# Substitutions in a minibinder against RNA 2',3'-cyclic phosphodiesterase

The target was RNA 2',3'-cyclic phosphodiesterase from Thermodesulfobacteriales.

Target sequence: MIRCFLAIALPERIKEILAGLQKELKTIGANVRWVRPDGFHLTLKFFGNIPEEKLPALVRATEKAKDDFNPFELSLSGLGFFPEKGPPRVIWVGLSGELEPLLALQRRLEKAFKKVGFPPEKRPFHPHLTLGRVKESRGTGKLKELAGKLKIPAESFRVERLTFYRSVLHPEGAVYSVLEEVEL

Starting binder sequence: MLSEDERELEAEHESIEDPEELFEAFDSIVFALAFERGDDSSDSSLYRVMSRIMNEADRRLDRLRQ

Backbone model:
Amino acid sequence: MIRCFLAIALPERIKEILAGLQKELKTIGANVRWVRPDGFHLTLKFFGNIPEEKLPALVRATEKAKDDFNPFELSLSGLGFFPEKGPPRVIWVGLSGELEPLLALQRRLEKAFKKVGFPPEKRPFHPHLTLGRVKESRGTGKLKELAGKLKIPAESFRVERLTFYRSVLHPEGAVYSVLEEVEL
Amino acid sequence: MLSEDERELEAEHESIEDPEELFEAFDSIVFALAFERGDDSSDSSLYRVMSRIMNEADRRLDRLRQ
Repeated sequence: MIRCFLAIALPERIKEILAGLQKELKTIGANVRWVRPDGFHLTLKFFGNIPEEKLPALVRATEKAKDDFNPFELSLSGLGFFPEKGPPRVIWVGLSGELEPLLALQRRLEKAFKKVGFPPEKRPFHPHLTLGRVKESRGTGKLKELAGKLKIPAESFRVERLTFYRSVLHPEGAVYSVLEEVEL
Repeated sequence: MLSEDERELEAEHESIEDPEELFEAFDSIVFALAFERGDDSSDSSLYRVMSRIMNEADRRLDRLRQ
């Protein structure tokens, strides 16, 4: 059994920007579980624990789903909080750029994975990059205030491949390793 | 009162034992639900369901650090 998911890997430059934002926000000292830098990615589908023998079928389904797609460009947009009103529980960075290809690709992947036994997500895909999850509300007002002053570089990156990750749980959090890659 | 979607969400995540999997699945699904319904307030039933699930995931992760 392996725990795996399909995601868009982020270039190191993008991960460094996200880590820099976390560093700034950490100065407030709010009680936040921050995502580890090696955990930055845009998840497309989470499969859970699967037999390792199932992976080839998922890779083939991904190859078929991506067939009509070319590489496309995404950009970082801004910091957000959920909920927006009242004490937040999630801190995230938004995405912009060629969102239409991204959304279309995600829909094609869900359809392909359904054929191999993985039920599709019923709700719309809402792409975002989680920076941290708030454990308690203390200090979150100052956290939101600082976030409103931070400037996020409108850095772009090219989506050229889809990556299957293995997730292994450690005391410090999950550790990810690449299982397979599918080129666009 | 919990909606059908909120009850389903709660039930689905009760079966997940891995706290990181729970966080990942939760973020994707709850954000989608919140944006579809326009529910962006800490006073909502969705926020309370989200908080319970995230608190449980956090407790499970803390147990691993002991």

All structures and binding effects described here were computed, not measured.

## Aspartate 18 to proline, alanine 34 to aspartate, methionine 50 to phenylalanine

Binder Asp18, in a loop, formed a salt bridge with target Arg3. Ala34 (helix 2) and Met50 (helix 3) lay against target Phe82, with Met50 also reaching Arg89. Under these substitutions, predicted binding was far worse, and the starting design remained the running best. No reliable pose emerged. Losing the salt bridge or placing a charge beside an aromatic ring may have contributed.

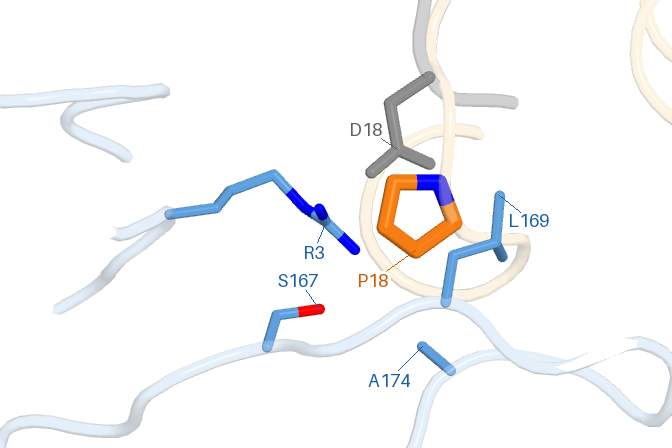
Aspartate 18 to proline, overlaid on the earlier pose near target Arg3 and Leu169, with the old side chain gray, the new one orange and target residues blue. Here and below, any dashes link polar atoms that lie close in one sampled model; the description keeps to bonds found in a majority of the models.

## Glutamate 12 to asparagine, phenylalanine 35 to lysine, glutamate 36 to tyrosine

Binder Glu12 (helix 1) grazed target Arg123, while Phe35 and Glu36 (helix 2) rested on target His126 and Pro124, respectively. In this mutant, the predicted interaction was essentially preserved, and the running best was retained. Lys35 still met His126, whereas Asn12 and Tyr36 made no persistent contact. New salt bridges from binder Asp5 and Glu8 to Arg123 may have offset the losses.

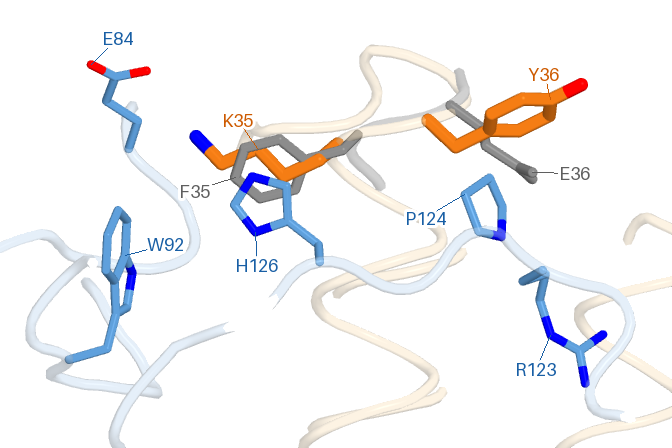
Phenylalanine 35 to lysine and glutamate 36 to tyrosine, near target Pro124 and His126.

## Aspartate 27 to glutamate, leucine 61 to tyrosine

Binder Asp27 (helix 2) hydrogen-bonded to target Thr130 and paired with Arg133, and Leu61 (helix 3) lay against target Arg33. With the running best as the baseline, these substitutions sharply lowered predicted affinity and were discarded. The mutant could not be placed with confidence. Glutamate kept the charge, but its extra length, or the bulk of tyrosine, may have fitted poorly.

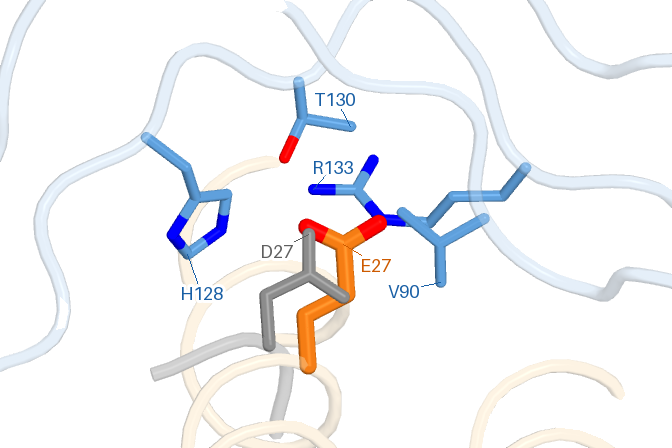
Aspartate 27 to glutamate, overlaid on the earlier pose near target Thr130 and Arg133.

## Glutamate 8 to aspartate, aspartate 27 to histidine, leucine 64 to tyrosine

Binder Glu8 (helix 1) paired with target Lys122, Asp27 engaged target Thr130 and Arg133, and Leu64 (helix 3) touched target Leu169. The mutant showed greatly reduced binding in the prediction and was dropped. Its pose was uncertain. Removing the negative charge beside Arg133 was one plausible cause among the three changes.

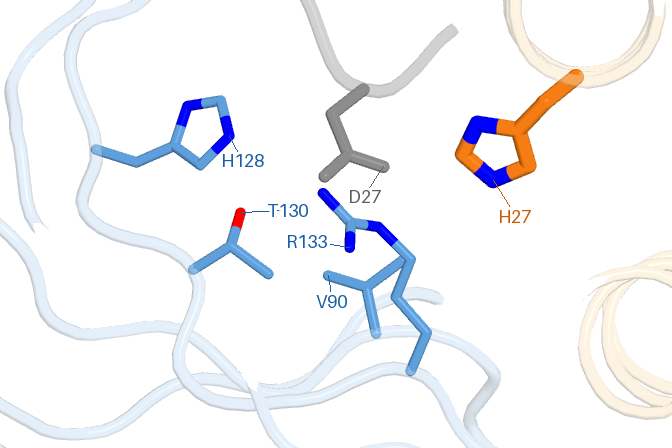
Aspartate 27 to histidine, overlaid on the earlier pose near target Thr130 and Arg133.

## Aspartate 18 to histidine, leucine 61 to glycine

Binder Asp18 paired with target Arg3, and Leu61 contacted target Arg33. The binder with these substitutions was expected to bind far less avidly than the running best and was set aside. No dependable pose was found. Histidine lacks the negative charge that complements Arg3, while glycine offers no side chain for packing and tends to destabilize helices.

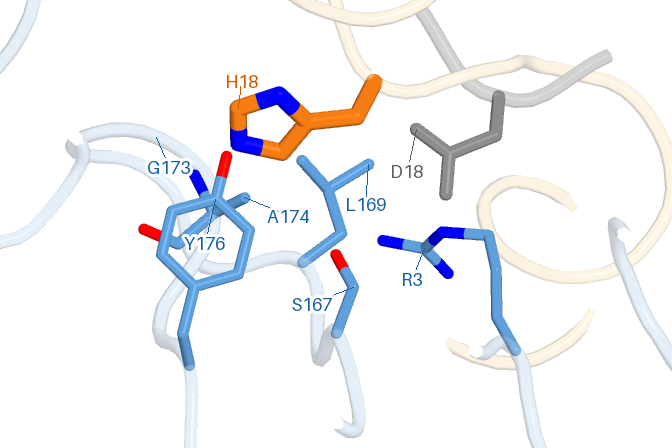
Aspartate 18 to histidine, overlaid on the earlier pose near target Arg3 and Leu169.

## Phenylalanine 31 to methionine, glutamate 36 to alanine

Binder Phe31 (helix 2) sat against target Phe82, Val90, Trp92 and His128, and Glu36 touched target Pro124. When both substitutions were made, predicted binding went up, and this mutant became the running best. Met31 kept the same partners, and Ala36 only brushed Pro124. Binder Phe35 gained contact with Trp92, while Ala32 lost target Arg123. Flexible methionine may have fitted this largely hydrophobic pocket better than a rigid ring, although the pair of changes left that open.

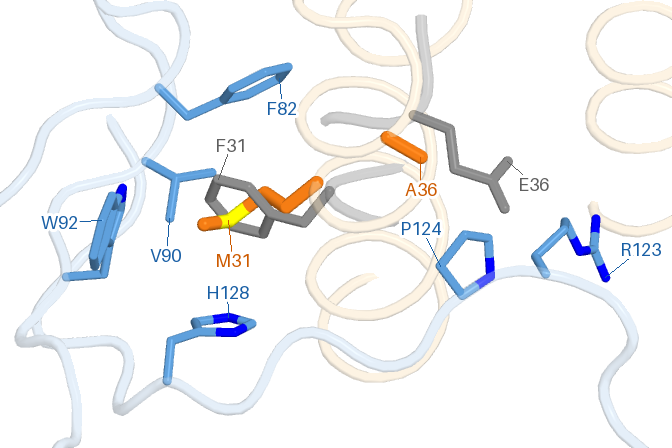
Phenylalanine 31 to methionine and glutamate 36 to alanine, with target Phe82, Val90, Trp92, Pro124 and His128.

## Alanine 25 to lysine

Binder Ala25 (helix 2) rested on target Phe46. Under this substitution, predicted binding was better, and the mutant became the running best. Lys25 made only marginal contact with target Glu121. Charge attraction may have helped, but the contacts did not clearly explain the gain.

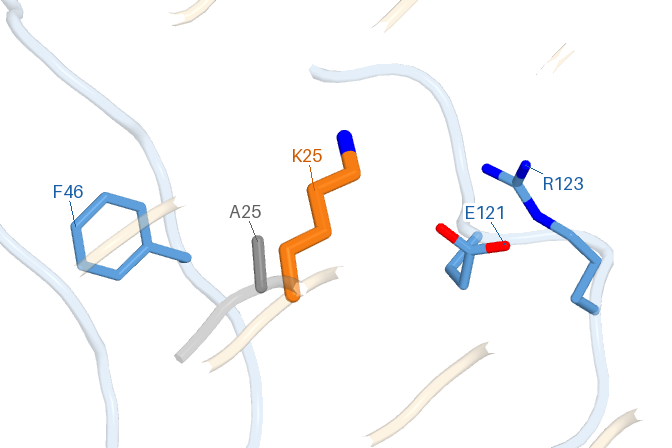
Alanine 25 to lysine, near target Phe46, Glu121 and Arg123.

## Methionine 31 to phenylalanine

This substitution restored the original residue where binder Met31 contacted target Phe82, Val90, Trp92 and His128. In the mutant, the predicted interaction was weakened, so methionine was kept. Phe31 touched Trp92 and His128 but, in this background, missed Phe82 and Val90, although binder Asp27 gained a hydrogen bond to target Thr130. This isolated change supported the inference that methionine fitted the pocket better.

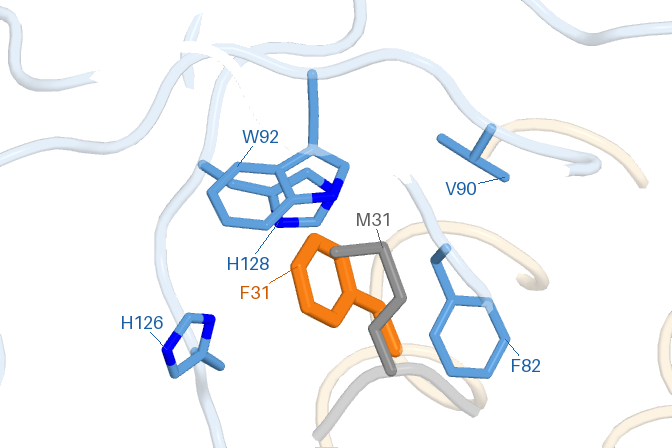
Methionine 31 to phenylalanine, with target Phe82, Val90, Trp92 and His128.

## Phenylalanine 23 to leucine, glutamate 24 to arginine, aspartate 58 to asparagine

In helix 2, binder Phe23 lay against target Arg33 and Arg133, and Glu24 hydrogen-bonded to target His41 and Thr43. Asp58 (helix 3) paired with Arg33 and touched target Lys135. Relative to the running best, these substitutions raised predicted affinity, and all three were carried forward.

Leu23 retained Arg133, and Asn58 hydrogen-bonded to Arg33. Arg24 kept the Thr43 bond and added packing against target Phe5 and Phe46. Binder Asp18, Glu21 and Asp27 gained contacts with target Leu169, Arg3 and Arg133, respectively, while Met54 lost target Val90. Arginine's long chain and flat, charged tip suit aromatic neighbors, but its contribution was not isolated.

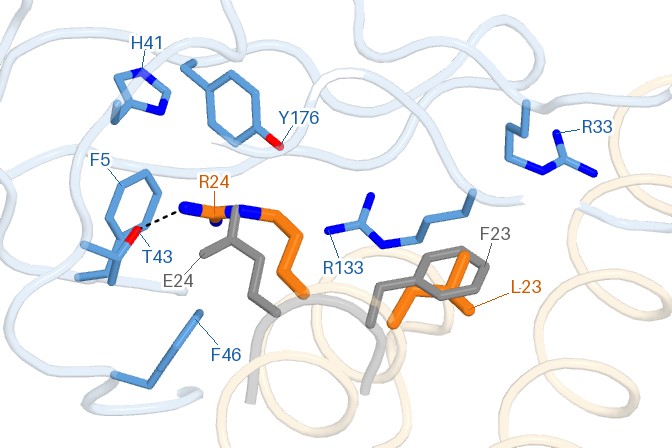
Glutamate 24 to arginine and phenylalanine 23 to leucine, with target Phe5, Thr43, Phe46 and Arg133.

## Leucine 9 to valine

Binder Leu9 (helix 1) only grazed target Arg123. The valine mutant showed much poorer predicted binding and was not kept. It had no well-defined pose. So slight a contact did not explain the loss; valine, which is shorter and less suited to helices, may have disturbed the binder's own fold.

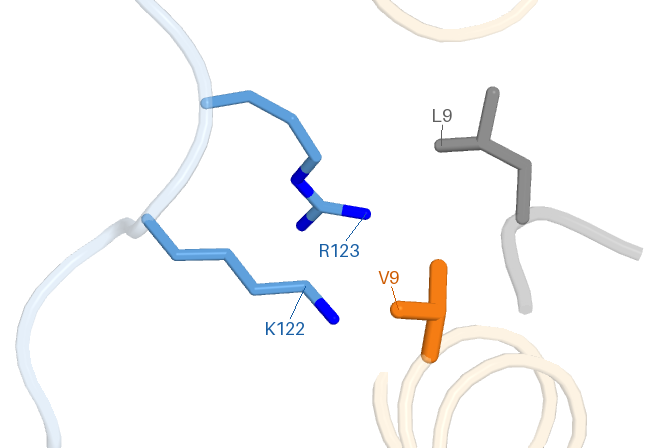
Leucine 9 to valine, overlaid on the earlier pose near target Lys122 and Arg123.

## Serine 28 to phenylalanine

Binder Ser28 (helix 2) lightly touched target His128. The binder with phenylalanine here was expected to bind much less avidly than the running best and was discarded. No convincing pose was obtained, possibly because the site had no room for an aromatic ring.

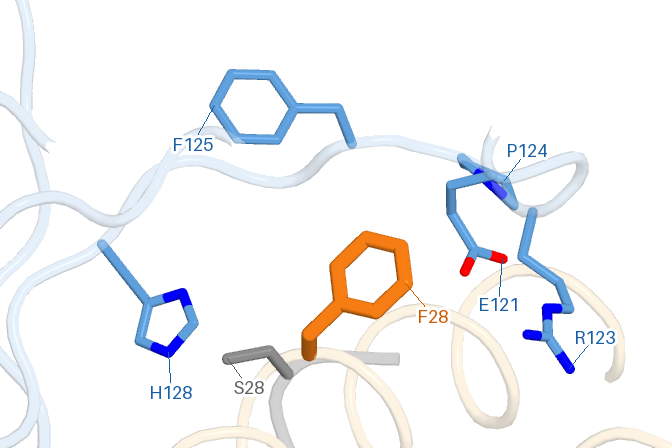
Serine 28 to phenylalanine, overlaid on the earlier pose near target Arg123, Phe125 and His128.

## Lysine 25 to glutamine, serine 51 to aspartate, asparagine 55 to aspartate

In the running best, binder Lys25 lay against target Phe46, while Ser51 and Asn55 (helix 3) hydrogen-bonded to target Arg89. When these substitutions were made, predicted binding fell steeply, and none was kept. Gln25 hydrogen-bonded to target Arg123 and Asp51 paired with Arg89, but Asp55 had no lasting contact. Binder Arg24 gained a salt bridge to target Glu121, whereas Glu21 lost its bridge to target Arg3 and Asp18 left target Leu169. The new charge pairs apparently did not compensate for the losses.

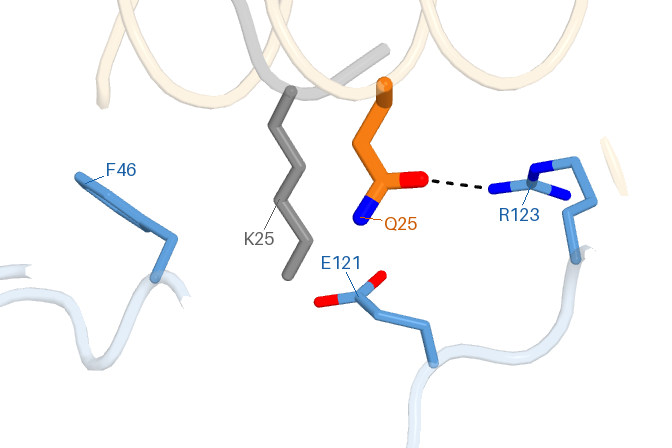
Lysine 25 to glutamine, near target Phe46, Glu121 and Arg123.

## Glutamate 12 to serine, aspartate 27 to glutamate, leucine 33 to glutamate

Binder Glu12 now paired with target Arg123, and Asp27 paired with target Arg133 while touching Val90. Leu33 (helix 2) covered Arg123 and target Pro124. Under these substitutions, predicted binding was far worse, and the running best stood. The pose was unresolved. Glutamate at 27 had again accompanied a large loss, although a removed salt bridge or lost hydrophobic packing could also have been responsible.

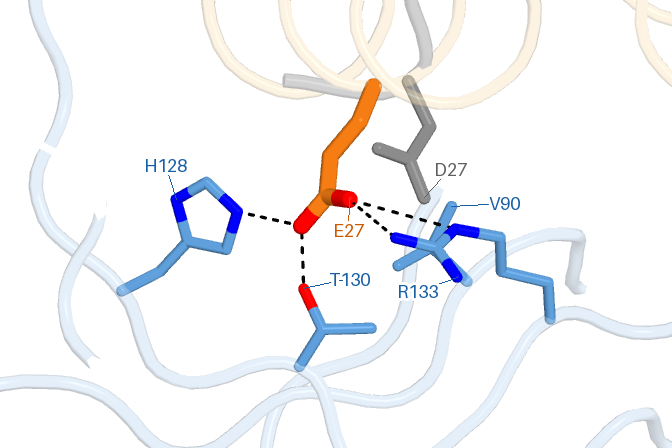
Aspartate 27 to glutamate, near target Val90, Thr130 and Arg133.

## Methionine 31 to glutamine, leucine 64 to tyrosine

Binder Met31 occupied the pocket around target Phe82 and Trp92, and Leu64 touched target Leu169. In this mutant, the predicted interaction was severely weakened, and both changes were dropped. No credible pose emerged. Glutamine resembles methionine in size, but its polar amide may have been costly to bury. Tyr64, also present in an earlier weakened mutant, could not be excluded.

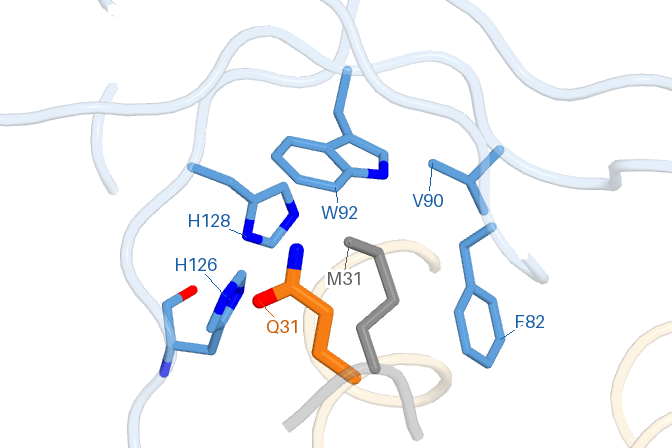
Methionine 31 to glutamine, overlaid on the earlier pose near target Phe82, Val90 and Trp92.

## Isoleucine 29 to arginine

Binder Ile29 (helix 2) packed against target Glu121 and Arg123. With the running best as the baseline, arginine greatly lowered predicted affinity and was not adopted. The mutant could not be positioned reliably. Lost hydrophobic packing and repulsion from Arg123 may have outweighed any attraction to Glu121.

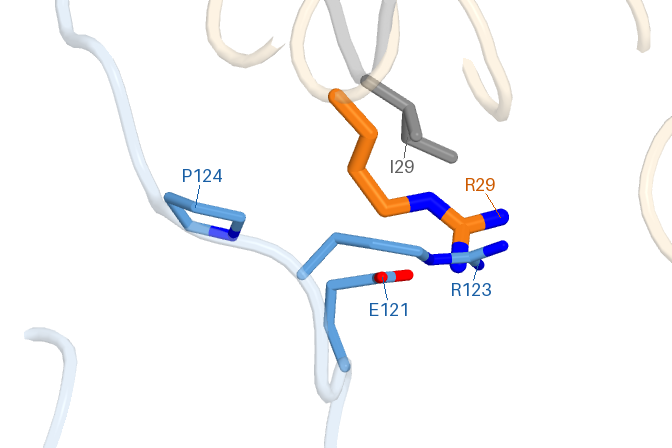
Isoleucine 29 to arginine, overlaid on the earlier pose near target Glu121, Arg123 and Pro124.

## Aspartate 18 to glutamate, leucine 23 to phenylalanine

Binder Asp18 paired with target Arg3 and touched Leu169, while Leu23 lay against target Arg133. The mutant showed sharply reduced predicted binding and was discarded. Its placement was uncertain. Earlier designs had accommodated Phe23, which cast suspicion on the longer acid at 18, although the ring might have fitted poorly beside the newer Arg24.

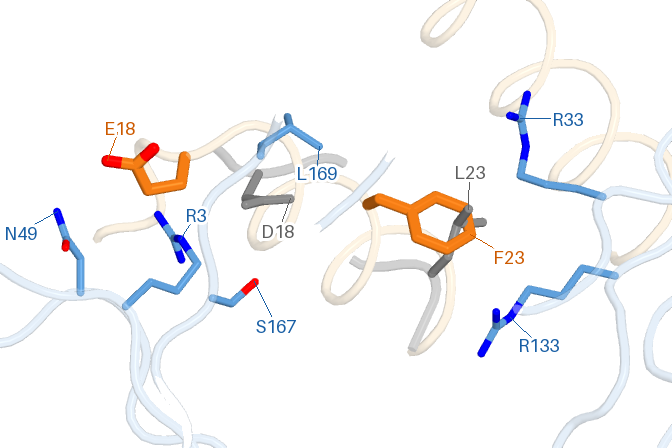
Aspartate 18 to glutamate and leucine 23 to phenylalanine, overlaid on the earlier pose near target Arg3, Arg133 and Leu169.

## Leucine 23 to glutamate, serine 42 to proline

Binder Leu23 contacted target Arg133, and Ser42, in a loop, formed a backbone hydrogen bond with target Lys85 and touched Gly86. The binder with these substitutions was expected to bind far less avidly than the running best and was not retained. Glu23 paired with Arg133, and binder Glu20 gained hydrogen bonds to target Ser167 and Tyr176. However, Pro42 lost the Lys85 bond and merely brushed target Pro87. Proline lacks a backbone NH and restricts loop shape, which may have disrupted the backbone pairing.

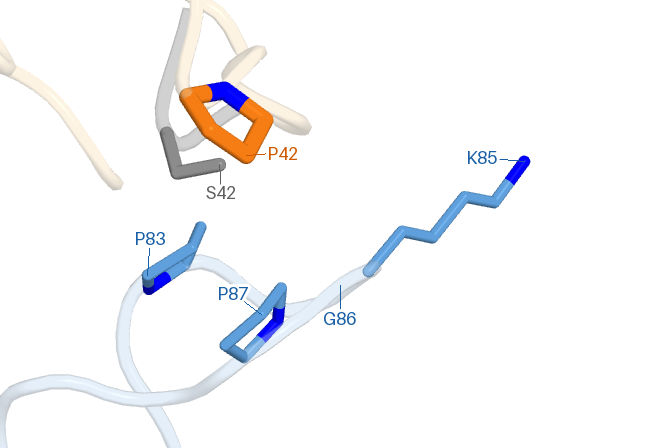
Serine 42 to proline, near target Lys85, Gly86 and Pro87.

## Alanine 32 to isoleucine, leucine 33 to glutamine, aspartate 40 to glutamine

In helix 2, binder Ala32 touched target Pro124 and Phe125, and Leu33 covered target Arg123 and Pro124. Loop residue Asp40 made backbone hydrogen bonds with target Glu84 and Lys85, and its charge paired with Lys85 despite lying near Glu84. When all three were substituted, predicted binding dropped markedly, and the running best was unchanged.

Ile32 contacted target Arg123, Pro124 and His126, but Gln33 only skimmed Arg123. Gln40 kept the backbone bonds without the salt bridge. Losing that bridge and the leucine packing may have outweighed relief of the repulsion from Glu84.

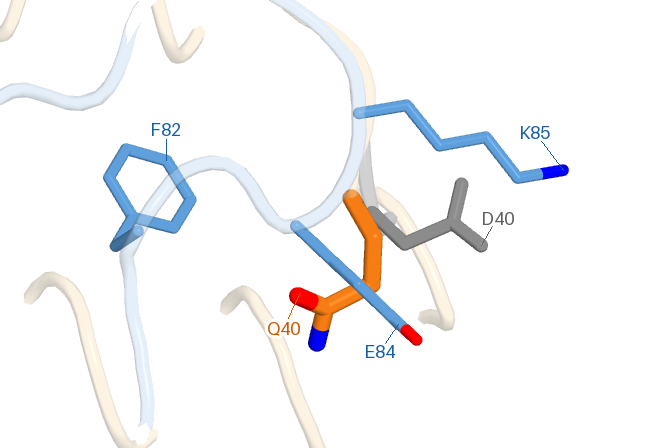
Aspartate 40 to glutamine, near target Phe82, Glu84 and Lys85.

## Final design and features favored by the predictions

The best design carried phenylalanine 23 to leucine, glutamate 24 to arginine, alanine 25 to lysine, phenylalanine 31 to methionine, glutamate 36 to alanine and aspartate 58 to asparagine. It was predicted to bind far better than the starting design, with a confidently modelled interface.

Final binder sequence: MLSEDERELEAEHESIEDPEELLRKFDSIVMALAFARGDDSSDSSLYRVMSRIMNEANRRLDRLRQ

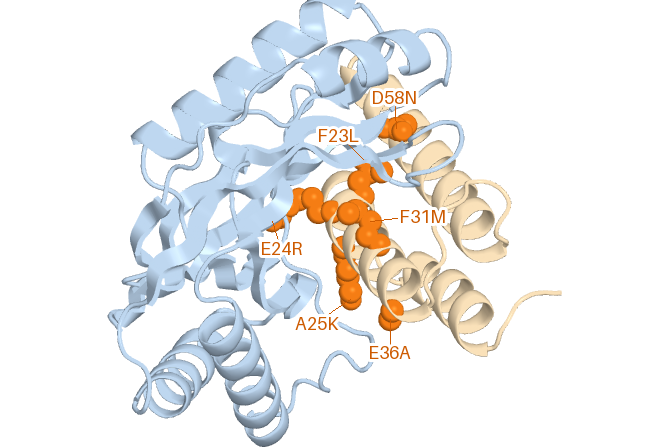
The final complex, with the target pale blue, the binder pale orange and side chains that differ from the start as orange spheres.

The predictions favored a flexible hydrophobic side chain at binder position 31, methionine over phenylalanine, against target Phe82, Val90, Trp92 and His128. Binder Ile29 and Leu33 provided nonpolar packing along the target loop from Glu121 to Pro124. Long basic residues at 24 and 25 suited the region around target Phe46, with Arg24 also reaching Phe5 and Thr43.

Target arginines anchored much of the remaining interface. The favored binder kept short acids at 18 and 27, facing Arg3 and Arg133, and neutral hydrogen-bonding residues at 51, 55 and 58, facing Arg89 and Arg33. Its Asp40 and Ser42 paired backbone to backbone with target Glu84 and Lys85. Most of these preferences rested on combined substitutions.

The clearest changes to avoid were valine at binder position 9, a bulky ring at 28 and arginine at 29, each predicted to be very damaging alone. Less directly, the predictions argued against longer acids at 18 and 27, polar residues at 31 and 33, proline at 42, and new salt bridges gained at the expense of existing packing or hydrogen bonds.